Substitutions in an antibody Fv against a DUF429 domain-containing protein

The starting design is an antibody Fv modelled against a DUF429 domain-containing protein. All structures and binding effects described here come from computation, not experiment.

Target: MPLTFIGIDPETGQNGSPTAWVDSETRDIVVQSYTADEETRAECVRTTALGHAKGIPAHETVIRIPLRMVPMLREACDAAERAQL

Starting design: VH: QVQLQQSGPGLVKPSQTLSLTCGISGDSISTTGNSWNWLRQSPSRGLEWLGRTYYRSQWNNDYAVSMKSRITINPDTSRNQFSLQLNSVTPEDTAVYYCARKYVDTTGKDTPPEIVWGRGTLVTVSS VL: QSVLTQPPSASGTPGQRVTISCSGSSSNIGRVTVNWYQQVPGKPPKLLIYYDMYRLSGVSDRFSGSKSGTSASLAISGLQSEDEADYYCEAYDFSLNGTVFGGGTKLTVL

Numbering is sequential along each chain, and residues without a VH or VL label belong to the target. CDR-H2 lies along the target loop from Pro10 to Gly16, mostly hydrogen bonding to its backbone. CDR-H3 reaches from Glu11 across Arg68 and Leu67 to the acidic pair Asp37 and Glu39. VL covers Ile8, Pro10 and the helical stretch from Leu67 to Met72. Each variant is built on and compared with the working design, the best one so far.

1. VL Y54F leaves the modelled interface essentially unchanged. Phenylalanine rests against Leu67 as tyrosine does, suggesting that the ring makes this nonpolar contact without needing the hydroxyl. The working design keeps tyrosine.

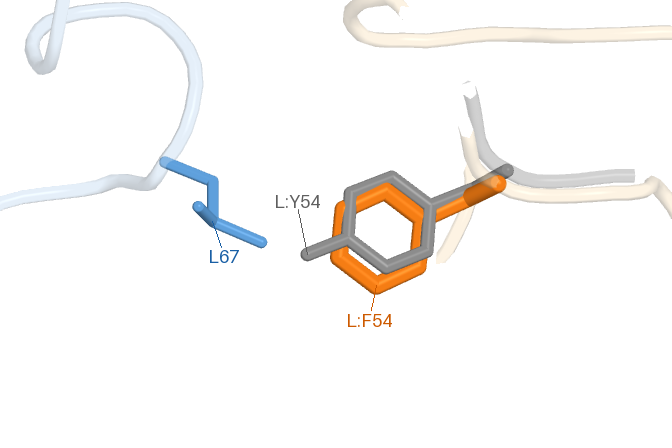
VL Y54F beside Leu67, with the old side chain gray, the new one orange and target residues blue. Each close-up shows one of several predicted models, with close polar atoms joined by dashes; the description keeps to bonds found in a majority of the models.

2. With VH K102Y, T107L and D110I, the modelled interface deteriorates sharply, and no reliable binding position emerges. The substitutions remove the salt bridge from VH Lys102 to Glu11 and the side chain with which VH Asp110 bonds to the Leu67 backbone; VH Thr107 was peripheral. Losing these polar groups may be responsible, but their effects cannot be separated.

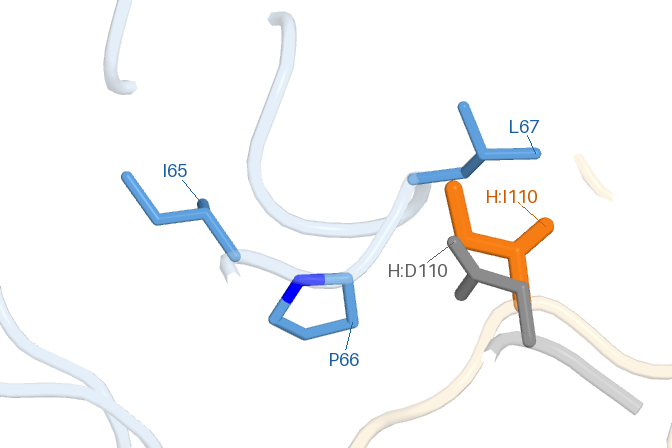
VH D110I near Pro66 and Leu67, with the variant laid onto the earlier design's pose.

3. VH R56K improves the modelled interface. Arginine hydrogen bonds to the backbone of Thr12, Asn15 and Gly16. Lysine bonds to that of Thr12, Gln14 and Gly16, adds a bond to Ser17, and retains both the main-chain bond and the packing with Asn15. Its compact ammonium group may fit this loop better than a broad guanidinium. VH Lys56 joins the working design.

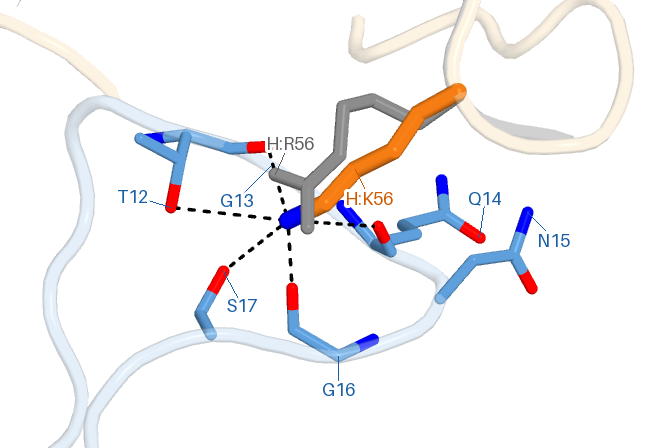
VH R56K with the loop from Thr12 to Ser17.

4. VL F94Y makes little difference to the modelled interface. Packing against Ile8 and Met72 gives way to a hydrogen bond with the Ile8 backbone. Elsewhere, VL Arg31 gains a main-chain bond to Met72 and VH Asn61 loses its bond to Gln14. Gains and losses appear to cancel, and phenylalanine stays.

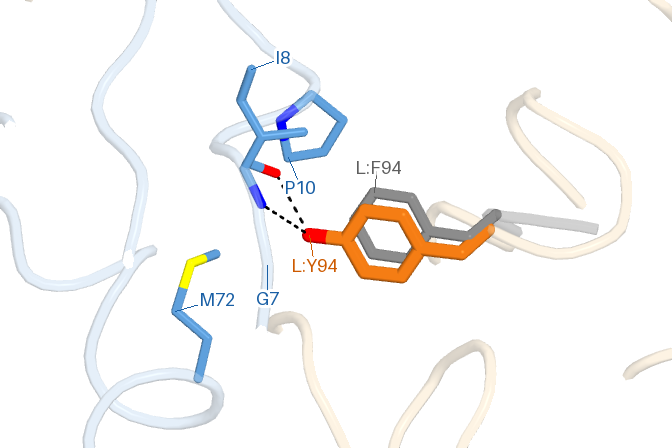
VL F94Y near Ile8, Pro10 and Met72.

5. After VH Q58N, the modelled interface is much as before. Glutamine only grazes Asn15, and the shorter asparagine makes no lasting contact, although VH Asn60 now leans on Gln14. This edge position seems to contribute little, and the substitution is not adopted.

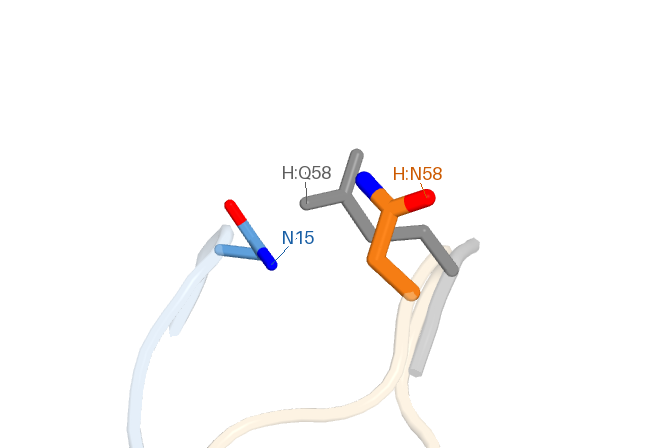
VH Q58N near Asn15.

6. The modelled interface improves with VH D110S. In the working design, aspartate now only packs against Leu67, whereas serine hydrogen bonds to its backbone. A small, neutral hydroxyl plausibly makes this bond without the cost of burying a charge beside leucine. Although VH Thr106 stops packing on Tyr34, the serine is carried forward.

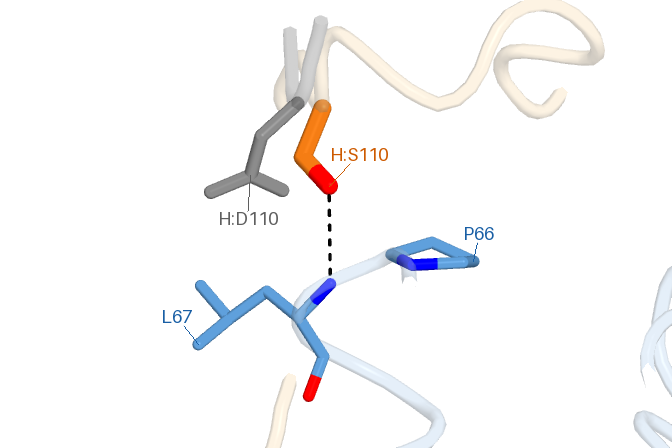
VH D110S beside Pro66 and Leu67.

7. Combining VH T107S, VH K109R and VL G30V holds the modelled interface steady. VH Arg109 preserves the salt bridges to Asp37 and Glu39 and the packing on Arg64, but brings its charge close to that like-charged residue. VH Ser107 remains peripheral, and VL Val30 just brushes Pro71 and Glu75. The working design is unchanged.

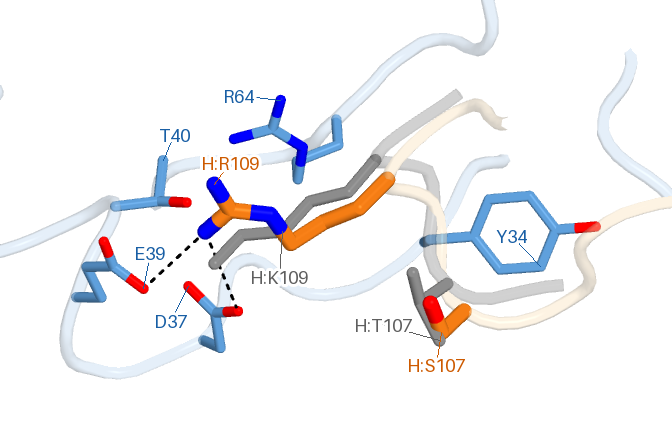
VH K109R and T107S near Tyr34, Asp37, Glu39 and Arg64.

8. VH N60H has no appreciable effect on the modelled interface. Histidine still packs against Gln14 but gives up the hydrogen bond to Asn15. VH Ser57 bonds to Asn15 instead, which may compensate. Asparagine is retained.

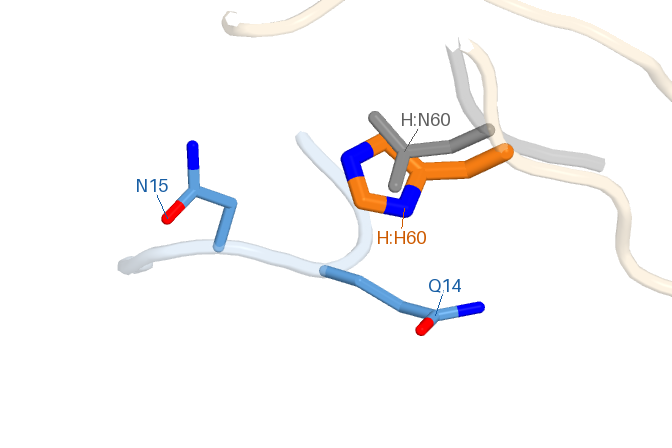
VH N60H beside Gln14 and Asn15.

9. VH R52K, Y54L and G108F together cause a severe deterioration of the modelled interface, leaving the Fv without a dependable placement. In the working design, VH Arg52 and Tyr54 bond to the backbone of Pro10 and Gln14, and the main chain of VH Gly108 bonds to Arg64. Lysine has a shorter reach, leucine lacks a hydroxyl, and phenylalanine could crowd the glycine site. Any of these might contribute.

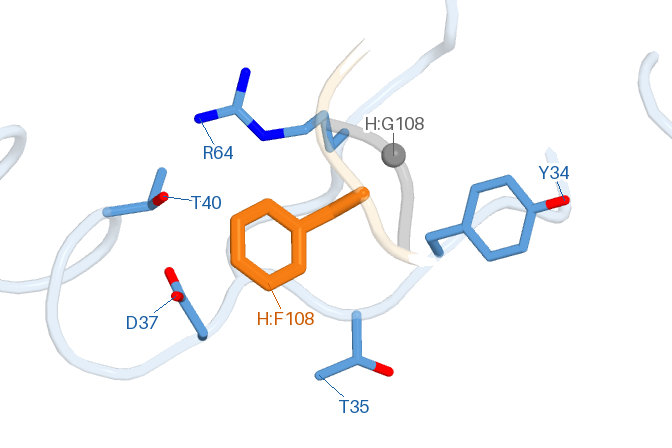
VH G108F among Tyr34, Asp37, Thr40 and Arg64.

10. The modelled interface deteriorates with VH T106Q, VL Y54F and VL T99P. Locally, little changes: VH Gln106 skims Tyr34, VL Phe54 still meets Leu67, and VL position 99 stays clear of the target. However, VH Val104 and Asp105 lose their contacts with Arg68, and VH Lys56 shifts a bond from Gln14 to Asn15. Since VL Y54F alone was neutral, an indirect effect of the other substitutions on loop shape is plausible.

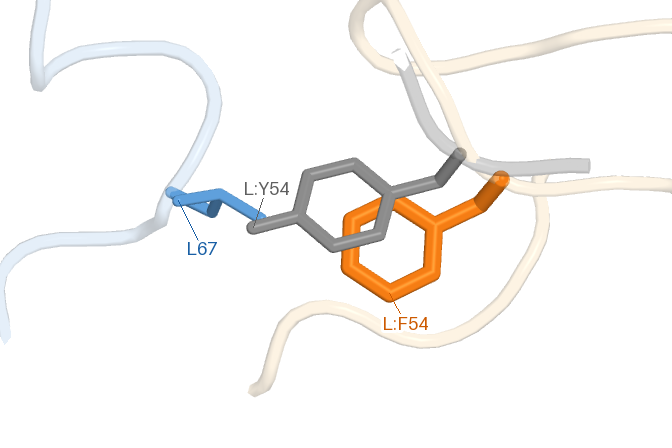
VL Y54F next to Leu67.

11. With VH V104P, VH D105E and VL Y51K, the modelled interface deteriorates greatly, and no convincing arrangement remains. All three original residues contact Arg68, with VH Val104 also covering Glu11 and VL Tyr51 covering Leu67. Proline may distort CDR-H3, while lysine would replace an aromatic surface with a positive charge near Arg68. No single cause is established.

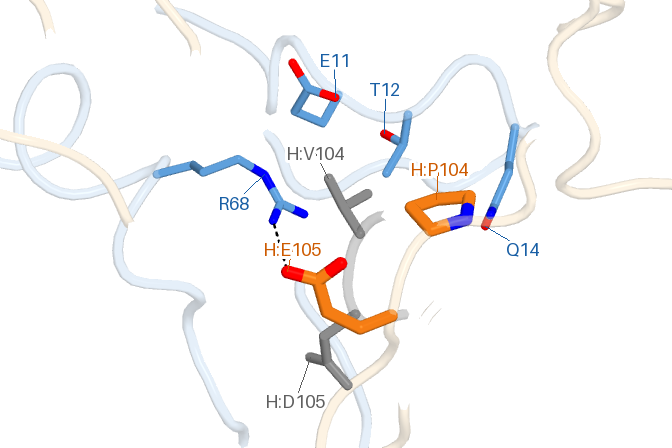
VH V104P and D105E near Glu11 and Arg68.

12. VH K109R, VL G30V and VL T33V improve the modelled interface. The first two make the same contacts as in variant 7. VL Val33 packs against Arg68 and Pro71 as threonine did, and VL Arg31 gains a main-chain bond to Met72. A fully nonpolar side chain may suit the proline ring better, but this variant also lacks the VH T107S of variant 7, so valine cannot take sole credit. All three substitutions enter the working design.

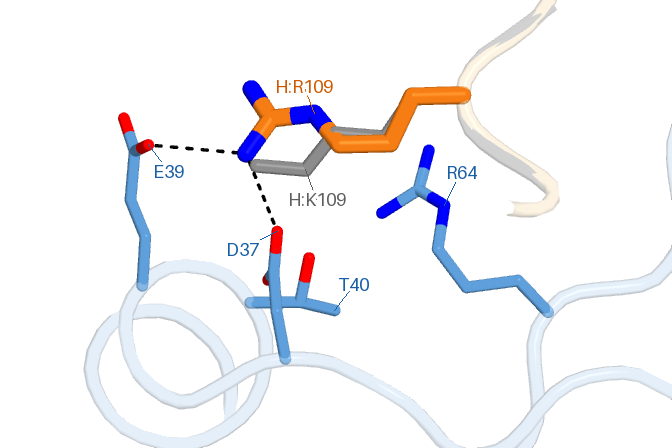
VH K109R with Asp37, Glu39, Thr40 and Arg64.

13. VH S57L, VH V104Q and VL V30W make the modelled interface deteriorate markedly. Each adds contact: leucine packs on Asn15, glutamine bonds to Arg68, and tryptophan both packs against and bonds to Glu75. Yet established hydrogen bonds disappear, from VH Lys56 to Ser17, VH Asp105 to Arg68 and VH Gly108 to Arg64. The larger side chains may gain their contacts by displacing the loops around them.

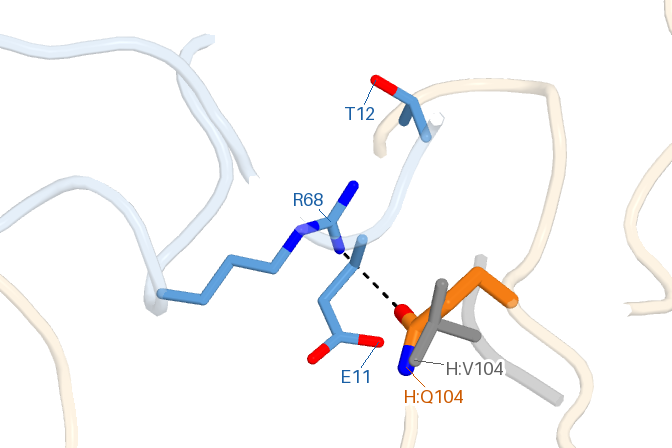
VH V104Q near Glu11, Thr12 and Arg68.

14. Deterioration of the modelled interface follows VH Y54L, VL V33F and VL Y92S. VH Leu54 packs on Thr12 and Gly13 but cannot make tyrosine's bond to the Gln14 backbone, which VH Lys56 also abandons for Asn15. VL Phe33 extends its packing to Leu67 and Val70, VL Ser92 still touches Pro10, and VL Phe94 trades Met72 for Gly7. The extra packing apparently fails to offset the losses.

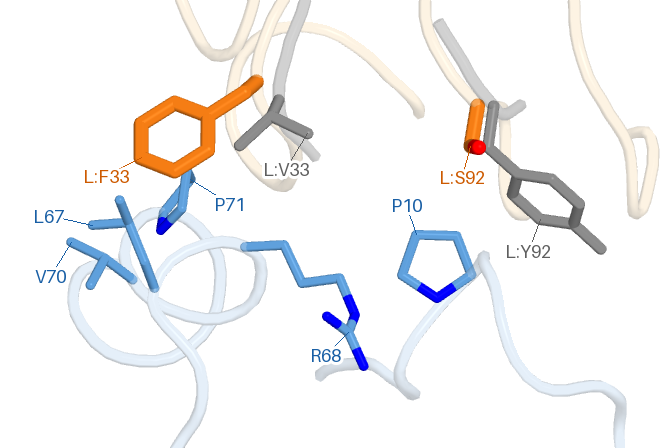
VL V33F and Y92S near Pro10, Leu67, Arg68, Val70 and Pro71.

15. Under VH Y54F, VH S110K and VL V33E, the modelled interface deteriorates drastically, and the binding position becomes uncertain. The substitutions remove the hydroxyls that bond to the Gln14 and Leu67 backbone and introduce charges where the working design meets Leu67 and Pro71. Either kind of change could be costly.

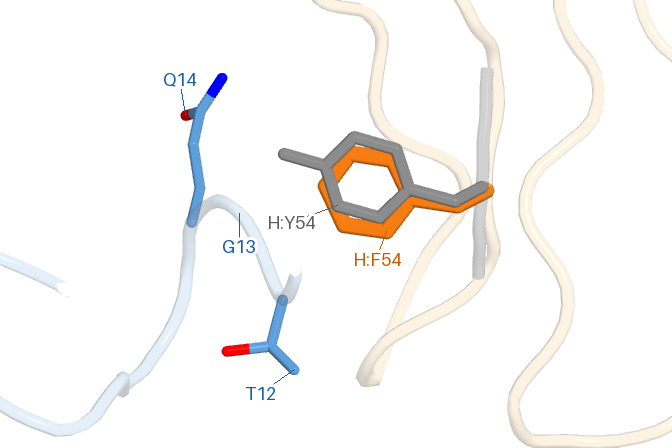
VH Y54F near Thr12, Gly13 and Gln14, with the variant laid onto the earlier design's pose.

16. VL V32L leaves the modelled interface about level. Leucine keeps the packing on Pro10 and also reaches Met72, while VL Phe94 picks up Gly7. The site seems to accept either aliphatic residue, and valine stays.

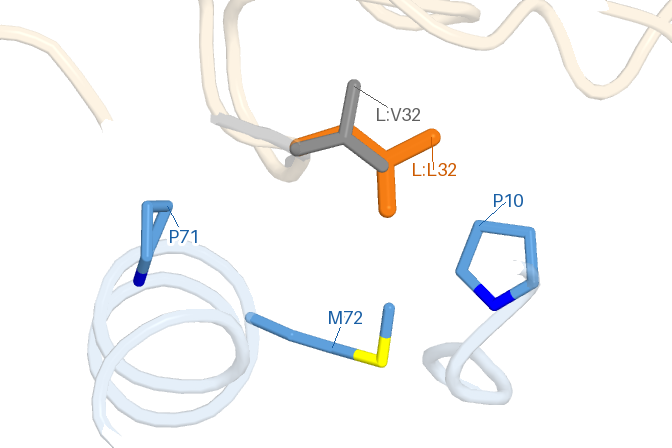
VL V32L near Pro10, Pro71 and Met72.

17. The modelled interface deteriorates with VL D52N. Aspartate has only a glancing contact with Pro71, and asparagine has no persistent one, which hardly explains the result. The negative charge may matter indirectly, and it is kept.

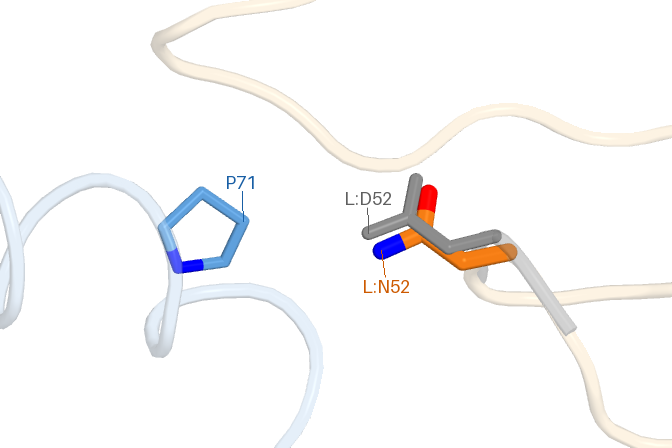
VL D52N near Pro71.

18. VH S110K, VL Y92F and VL F94L bring a large deterioration of the modelled interface. VH Lys110 loses serine's bond to Leu67, and VL Leu94 meets Gly7 instead of Ile8 and Met72, while VL Phe92 stays on Pro10. VH Lys56 gains a bond to Thr12 but loses bonds to Gln14 and Asn15, and VH Gly108 releases Arg64. The disruption spans both chains and cannot be assigned to one substitution.

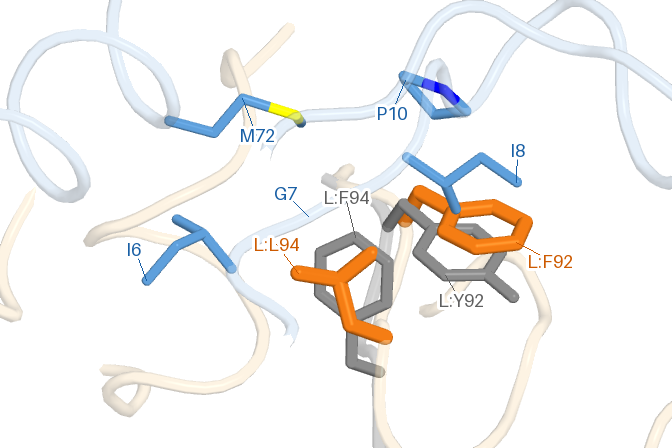
VL F94L and Y92F near Gly7, Ile8, Pro10 and Met72.

The best design is variant 12, carrying VH R56K, K109R and D110S with VL G30V and T33V. Its interface is confidently modelled and predicted to be far better than the starting one.

Final design: VH: QVQLQQSGPGLVKPSQTLSLTCGISGDSISTTGNSWNWLRQSPSRGLEWLGRTYYKSQWNNDYAVSMKSRITINPDTSRNQFSLQLNSVTPEDTAVYYCARKYVDTTGRSTPPEIVWGRGTLVTVSS VL: QSVLTQPPSASGTPGQRVTISCSGSSSNIVRVVVNWYQQVPGKPPKLLIYYDMYRLSGVSDRFSGSKSGTSASLAISGLQSEDEADYYCEAYDFSLNGTVFGGGTKLTVL

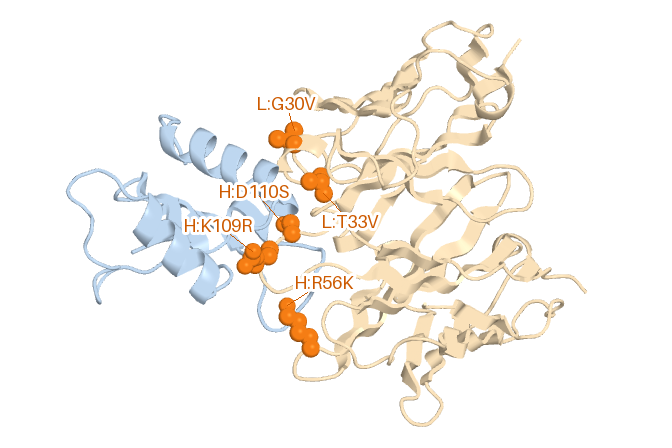
The whole final complex, with the target pale blue, the Fv pale orange and side chains that differ from the start as orange spheres.

For this target, the predictions favor hydrogen bonding to exposed backbone, supported by well-placed charges and nonpolar packing. The clearest preferences are lysine at VH 56, for the loop from Thr12 to Ser17, and serine at VH 110, for the Leu67 backbone. The favored design also holds the Pro10 and Gln14 backbone with VH Arg52 and Tyr54, pairs VH Lys102 with Glu11, and offers Asp37 and Glu39 a positive side chain at VH 109. VH Val104, Asp105 and Gly108 secure CDR-H3 against Arg68 and Arg64. In VL, aliphatic residues at 32 and 33 and aromatic rings at 51, 54, 92 and 94 cover Ile8, Pro10 and the helix.

The predictions argue against neutralizing VL Asp52. Less certainly, because the evidence comes from combined substitutions, they disfavor removing the VH Tyr54 hydroxyl, placing large side chains at VH 108 or 110, introducing charges against Leu67 and Pro71, and adding bulk that gains local contacts at the expense of existing backbone hydrogen bonds.